Designing a minibinder against a DUF7768 domain-containing protein

The target is a DUF7768 domain-containing protein.

Target sequence: MKKVFVCSPYRGNIEKNTKRAVFAARVICNCGYIPVVPHLYFTQFLNDEDQFERIRGIEYGIELMKECDQLWLLGPEISKGMEYELEIAKEIRIPVILYDEELRRLNPKTLVLDERVDDRFLSIIKGLNCE

Starting binder sequence: GAREAFAEAVRLLREVLAAFSGNRRAARETREMLHHAEKFRRAGAYVTGIRVMRDFAEEFLKQYPDSPEARRLLRYTRDWLAEFARS

Backbone model:
Amino acid sequence: MKKVFVCSPYRGNIEKNTKRAVFAARVICNCGYIPVVPHLYFTQFLNDEDQFERIRGIEYGIELMKECDQLWLLGPEISKGMEYELEIAKEIRIPVILYDEELRRLNPKTLVLDERVDDRFLSIIKGLNCE
Amino acid sequence: GAREAFAEAVRLLREVLAAFSGNRRAARETREMLHHAEKFRRAGAYVTGIRVMRDFAEEFLKQYPDSPEARRLLRYTRDWLAEFARS
């Protein structure tokens, strides 16, 4: 059964970001896949404001991502915590699906012309294995 | 490449530990960062590890602003990551 890593913001508007991540997880389940959403449960027992607990969360995320078949990037906003995960995604070459704020798929072939993203987003995703 | 840069960042992090061996809190935090760096090394997560060590150096300098060792670590990791992003 395919496992899908969800890379999405947590800090900032935590309530909105959590609801968005839960919605994405539901969509993944409806596709017949297993969602892996670290910030929905690591944040229950790891304090992201504590430097070393945050680092431990990154280590756990690396191990989980290595077991996943695909990564869903919920953009266009990219947080600092997401940058750690995206760097791992580049290193292991996991296939990446790009999504906008409303969970609509972004097309990597036409992304430079897409008004929903900006140059910062384009720079950050450089080197990802996007589908 | 990234493996060599990671190794250099770890070497610089050890210089921070040596400079702060007489400060129990600073030494404990630096040893803990070295422990985590080893986990990143084993995982092959070199660029991620360099980013984590950069962030450690930034936080360390908030507590110990007159550390040339931590400043060297920060400068090295930050400059390498900036150059890496441009390649």

All structures and binding outcomes here are computed predictions, and none is measured in an experiment.

1. With the starting design as the template, can you estimate whether G44R+A45R+T48I+V52S improves, impairs or maintains binding? Result: It likely impairs binding greatly. In the template, loop residues G44 and A45 only graze the target, while in helix 3, T48 rests on target I88 and V52 on target I55 and Y84. The mutant has no reliable bound position. Serine may suit that nonpolar surface poorly, or the arginines may crowd the loop, but no mutation can be singled out.

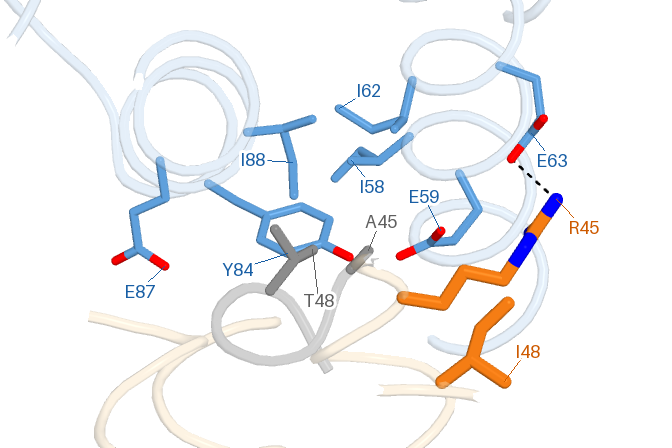
A45R and T48I near target I62, Y84, E87 and I88, with old side chains gray, new ones orange and target residues blue. Each close-up shows one of several predicted models, with close polar atoms joined by dashes; the discussion ignores those that don't recur across predictions.

2. Can you tell whether V47F improves or worsens binding to the target? Result: It worsens predicted binding. At the start of binder helix 3, either residue lies against target E87 and E91 and makes a backbone hydrogen bond to E91. The contacts do not explain the loss, though the ring may be too bulky here.

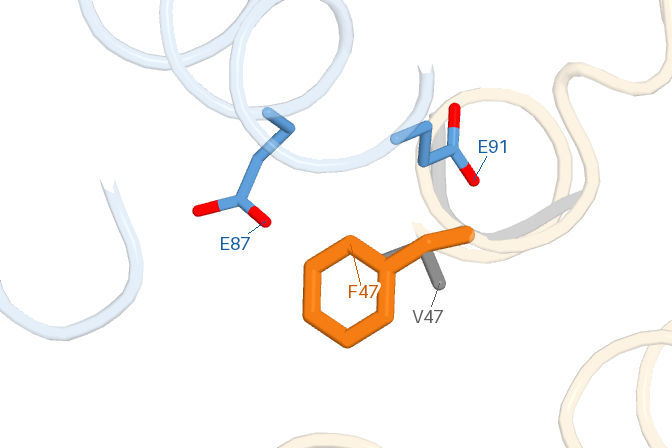
V47F with target E87 and E91.

3. Will the target be bound less tightly after G44K? Result: No, about equally tightly in the prediction, so the template stays. Glycine and lysine at this binder loop position both just brush target E91, and the added positive charge forms no salt bridge with it.

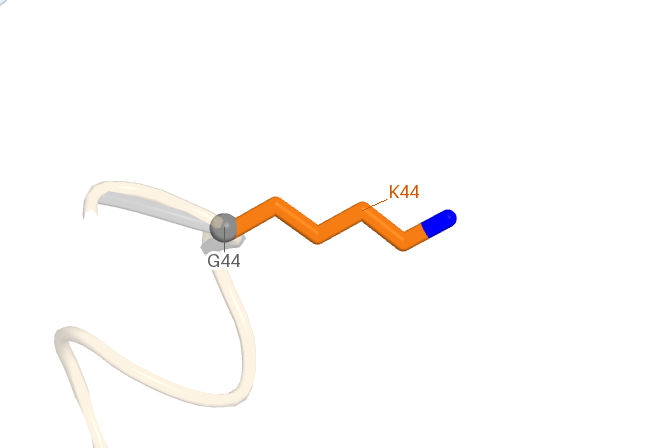
G44K, with no target residue close enough to be drawn.

4. Is A45M favourable or unfavourable for binding? Result: Strongly favourable, as modelled, and this mutant becomes the template. The loop alanine hardly reaches target I62, I88 and E91, whereas methionine settles against all three, plus K66 and I92. Its long, flexible, nonpolar side chain probably fills space among the isoleucines. Binder T48 also gains backbone and side-chain hydrogen bonds to target E91, while binder D55 loses its salt bridge to target K80.

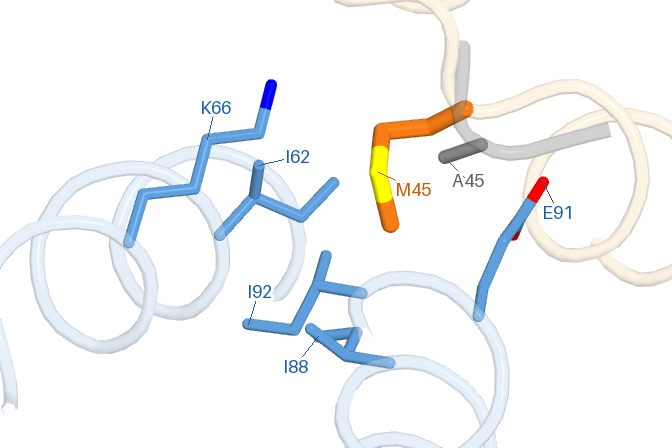
A45M with target I62, K66, I88, E91 and I92.

5. Does E29R+H36R+R51W+F56I hurt or help binding? Result: It hurts predicted binding badly. In the template, E29 and H36 of helix 2 and F56 of helix 3 all touch target F52. H36 also meets target I55 and hydrogen-bonds to target E59, and binder R51 lies against target Y84 and E87. The mutant cannot be placed on the target with confidence, so the share of each mutation is unknown.

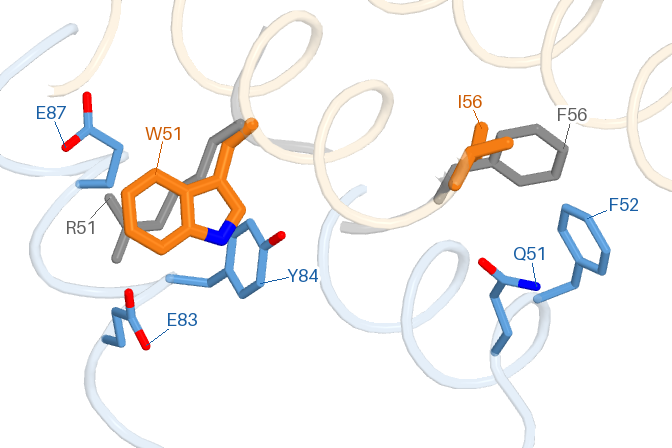
R51W and F56I, laid onto the template's pose, with target Q51, F52, E83, Y84 and E87.

6. Would you estimate that K39F+V47T+R51M+L73F improves, impairs or maintains binding? Result: It likely improves binding, and all four mutations enter the template. In binder helix 2, F39 trades lysine's salt bridge with target E59 for broader packing across target E59, I62 and E63. Binder T47 adds a hydrogen bond to target E91. M51 lies along target E83, Y84 and E87, without arginine's backbone hydrogen bond to Y84. Position 73, in helix 4, has no lasting target contact either way, and binder E59 eases off target Q51. Wider packing may explain the gain, but no mutation earns the credit alone.

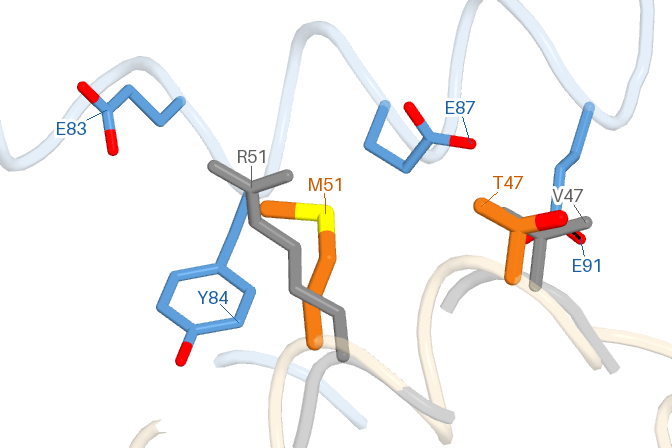
R51M and V47T with target E83, Y84, E87 and E91.

7. Can you tell whether E32R improves or worsens binding? Result: Neither; the prediction looks neutral, and the template keeps E32. Both side chains lean from helix 2 onto target F52, which suggests that the sign of the charge matters little to this contact.

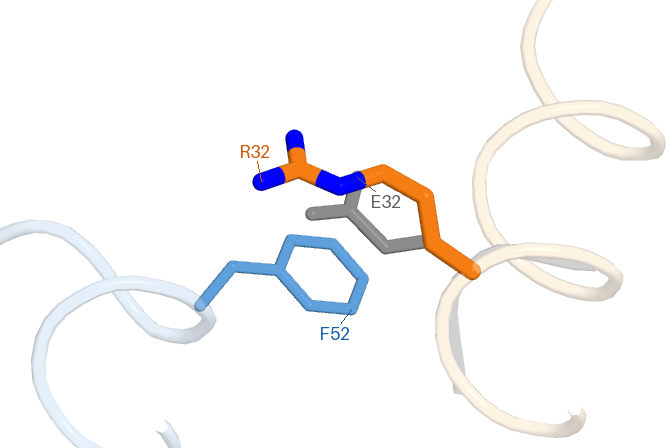
E32R with target F52.

8. Will the target be bound less tightly after T47I? Result: No, it is expected to be held about as tightly, and T47 stays. Isoleucine keeps the packing against target E87 and E91 and the backbone hydrogen bond to E91, but lacks threonine's hydroxyl. The hydroxyl's bond to E91 therefore seems dispensable.

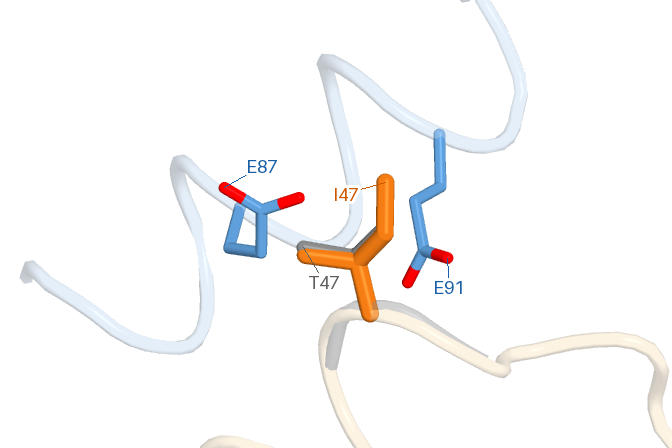
T47I with target E87 and E91.

9. Is T48V favourable or unfavourable for binding? Result: Neither; it is computed to be roughly neutral and is not kept. Valine gives up threonine's hydrogen bonds to target E91 and sits against target E87 and I88. Binder D55 regains its salt bridge to target K80. Meanwhile, backbone hydrogen bonds from binder A43 to target K66 and binder Y46 to target E91 disappear, as does M45's contact with target I92. The gains and losses may cancel.

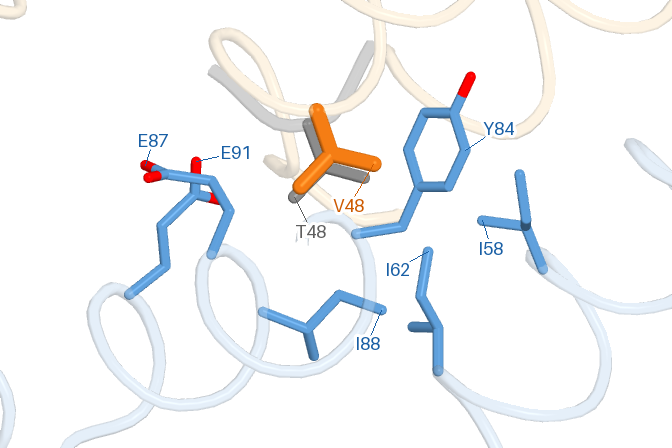
T48V with target residues including E87, I88 and E91.

10. Does F40L+T48Y+M51N+V52K hurt or help binding? Result: It hurts severely in the prediction. Template F40, in helix 2, covers target I55, I58, E59 and I62. T48 bonds to target E91, and M51 and V52 both touch target Y84. The mutant finds no dependable binding mode. A smaller side chain at 40, a bulky one at 48, a polar one at 51 or a charge beside target I55 could each contribute.

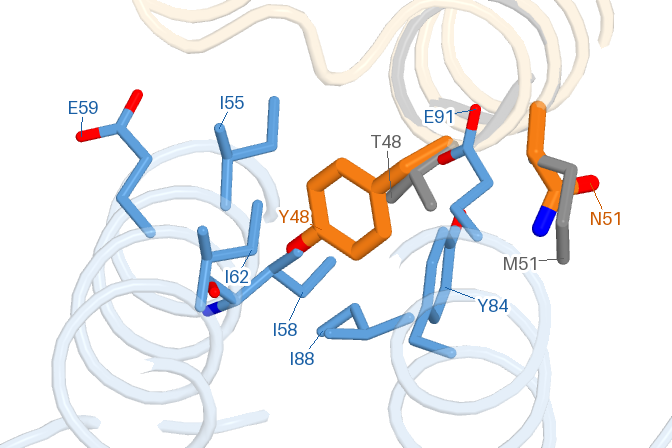
T48Y and M51N, laid onto the template's pose, with target residues including I58, I62, Y84 and I88.

11. Can you estimate whether E29L+E32I+M45Q+E59Q improves, impairs or maintains binding? Result: It likely impairs binding greatly. Binder positions 29 and 32 still touch target F52, and binder position 59 still skims target Q51. Q45 keeps target I62 and E91 but loses I88 and I92. Binder A43 loses its bond to target K66, and T47 its packing and side-chain bond with target E91. The contacts point toward M45Q, though this mutant does not isolate it.

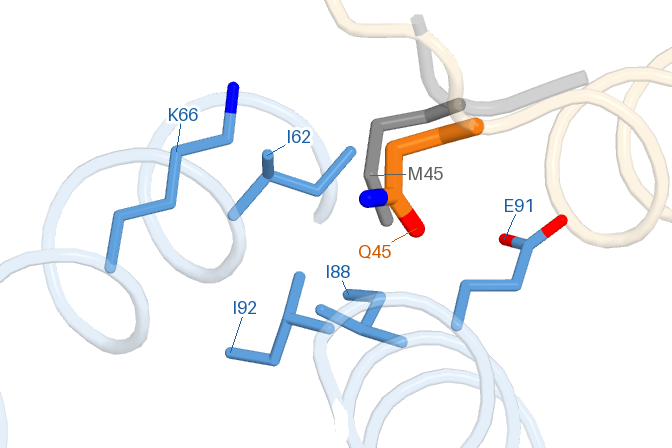
M45Q with target I62, K66, I88, E91 and I92.

12. Can you tell whether A7N improves or worsens binding? Result: Neither; predicted binding is about the same, and A7 stays. This position lies in binder helix 1, where neither alanine nor asparagine makes a persistent contact with the target.

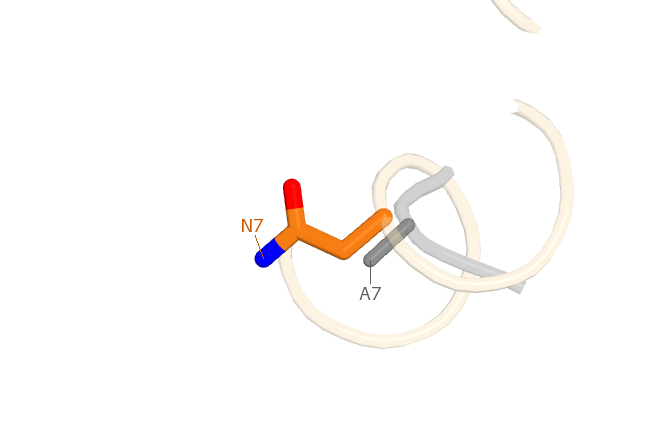
A7N, with no target residue near enough to be drawn.

13. Will the target be bound less tightly after H36N? Result: Yes, less tightly, as modelled. The binder's histidine rests on target F52 and I55 and hydrogen-bonds to target E59, while asparagine retains only I55. The ring probably offers both a flat packing surface and the reach to bond with the carboxylate, which the smaller amide cannot match.

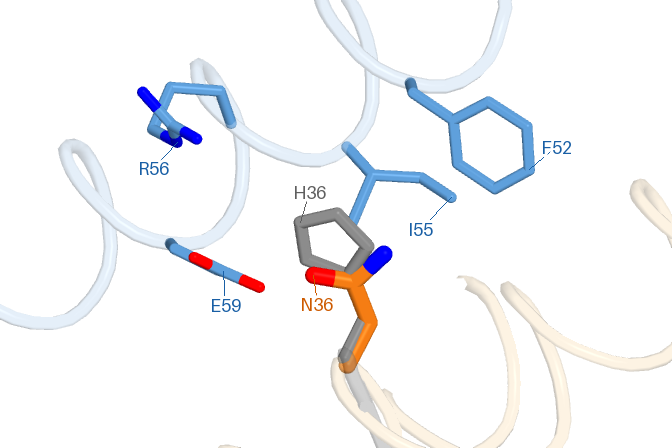
H36N with target F52, I55, R56 and E59.

14. Is E32M favourable or unfavourable for binding? Result: Neither; it looks neutral in the prediction, and the template is unchanged. Methionine touches target F52 just as glutamate and arginine do, so a nonpolar side chain here seems to offer no advantage.

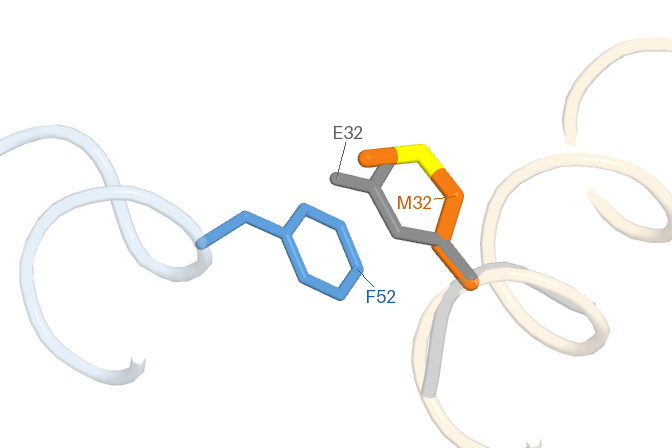
E32M with target F52.

15. Does M33A hurt or help binding? Result: It is predicted to hurt. Methionine extends from binder helix 2 to target I55, whereas alanine loses that contact and only grazes target F52. Shortening the side chain probably leaves part of this hydrophobic patch uncovered.

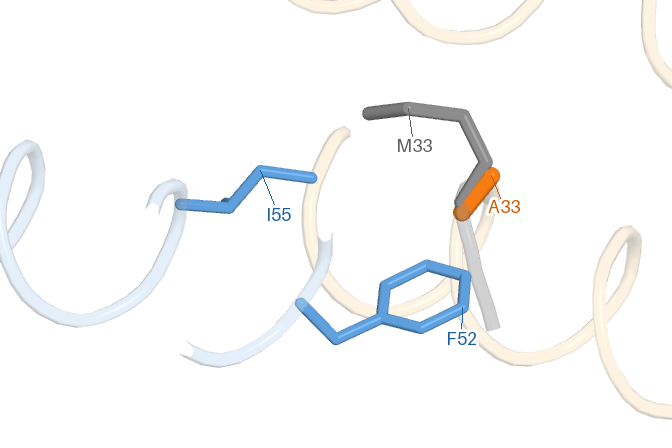
M33A with target F52 and I55.

16. Would you estimate that E29H improves, impairs or maintains binding? Result: It likely maintains binding, and E29 stays. Histidine takes over glutamate's contact with target F52, and binder F56 picks up a contact with target Q51, apparently too minor to matter.

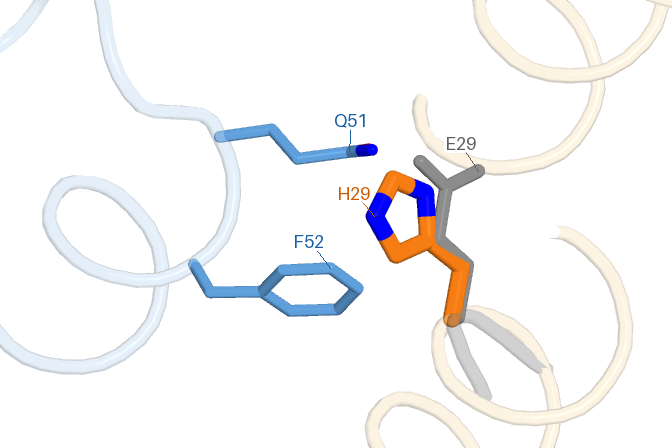
E29H with target Q51 and F52.

17. Can you tell whether M45Q alone improves or worsens binding? Result: It worsens predicted binding. Glutamine again loses target I88 and I92, and binder T47 again loses its packing and side-chain bond with target E91. Glutamine is close to methionine in length, so its polar tip is probably what suits the isoleucines poorly. The drop is smaller than in mutant 11, suggesting that the other mutations there add to the damage.

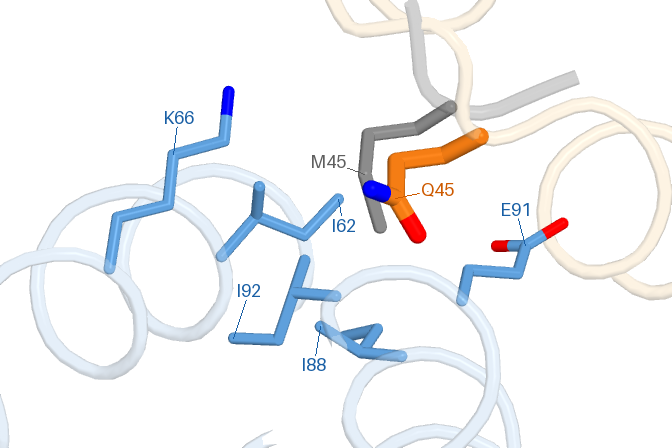
M45Q with target I62, K66, I88, E91 and I92.

18. Will the target be bound less tightly after the binder mutation E59Q? Result: No, computed binding is about equally tight, and the template stays. Both residues in helix 3 scarcely reach target Q51, so the charge seems to contribute little.

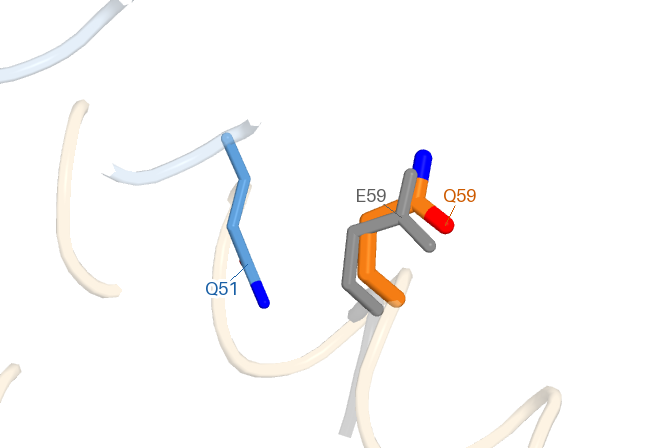
Binder E59Q with target Q51.

19. Is E29Q favourable or unfavourable for binding? Result: Neither; it is predicted to be about neutral and is not adopted. Glutamine still lies against target F52, and binder V52 gains a contact with target I58. As with histidine, position 29 appears not to need its negative charge.

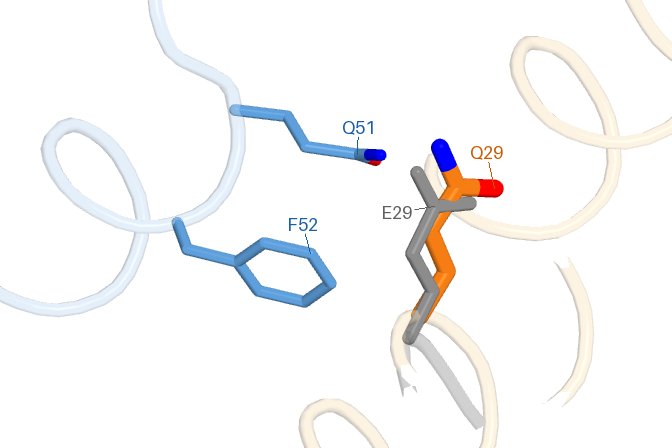
E29Q with target Q51 and F52.

The best design overall is mutant 6, which carries K39F+A45M+V47T+R51M+L73F relative to the start. It is predicted to bind far better than the starting design, with a confidently modelled interface.

Final binder sequence: GAREAFAEAVRLLREVLAAFSGNRRAARETREMLHHAEFFRRAGMYTTGIMVMRDFAEEFLKQYPDSPEARRFLRYTRDWLAEFARS

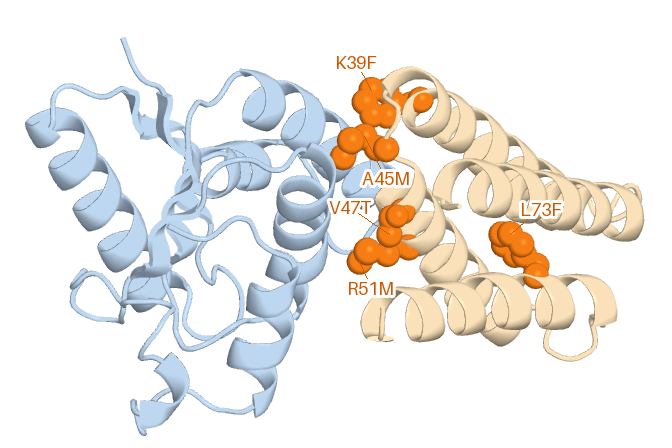
The whole final complex, with the target pale blue, the binder pale orange and side chains that differ from the start as orange spheres.

The predictions favour a binder that covers the target's nonpolar helical surface, formed by F52, I55, I58, I62, Y84, I88 and I92. The clearest preference is for a long hydrophobic side chain at binder position 45, where methionine outperforms both alanine and glutamine. They also favour methionine's reach at 33 and histidine's mix of packing and hydrogen bonding at 36. Binder F40, V52 and F56 add nonpolar contacts, though none is tested alone, and F39, T47, M51 and F73 are supported only as a group.

At the start of helix 3, binder residues 46 to 48 make backbone hydrogen bonds to target E91. Compact, branched side chains suit this spot: threonine or isoleucine at 47, and threonine or valine at 48. Binder positions 7, 29, 32, 44 and 59 tolerate the single mutations tried, without benefit. The predictions favour avoiding phenylalanine at 47, a small or polar residue at 45, shorter side chains at 33 and 36, and combinations that bring new charge and bulk onto the target's hydrophobic surface.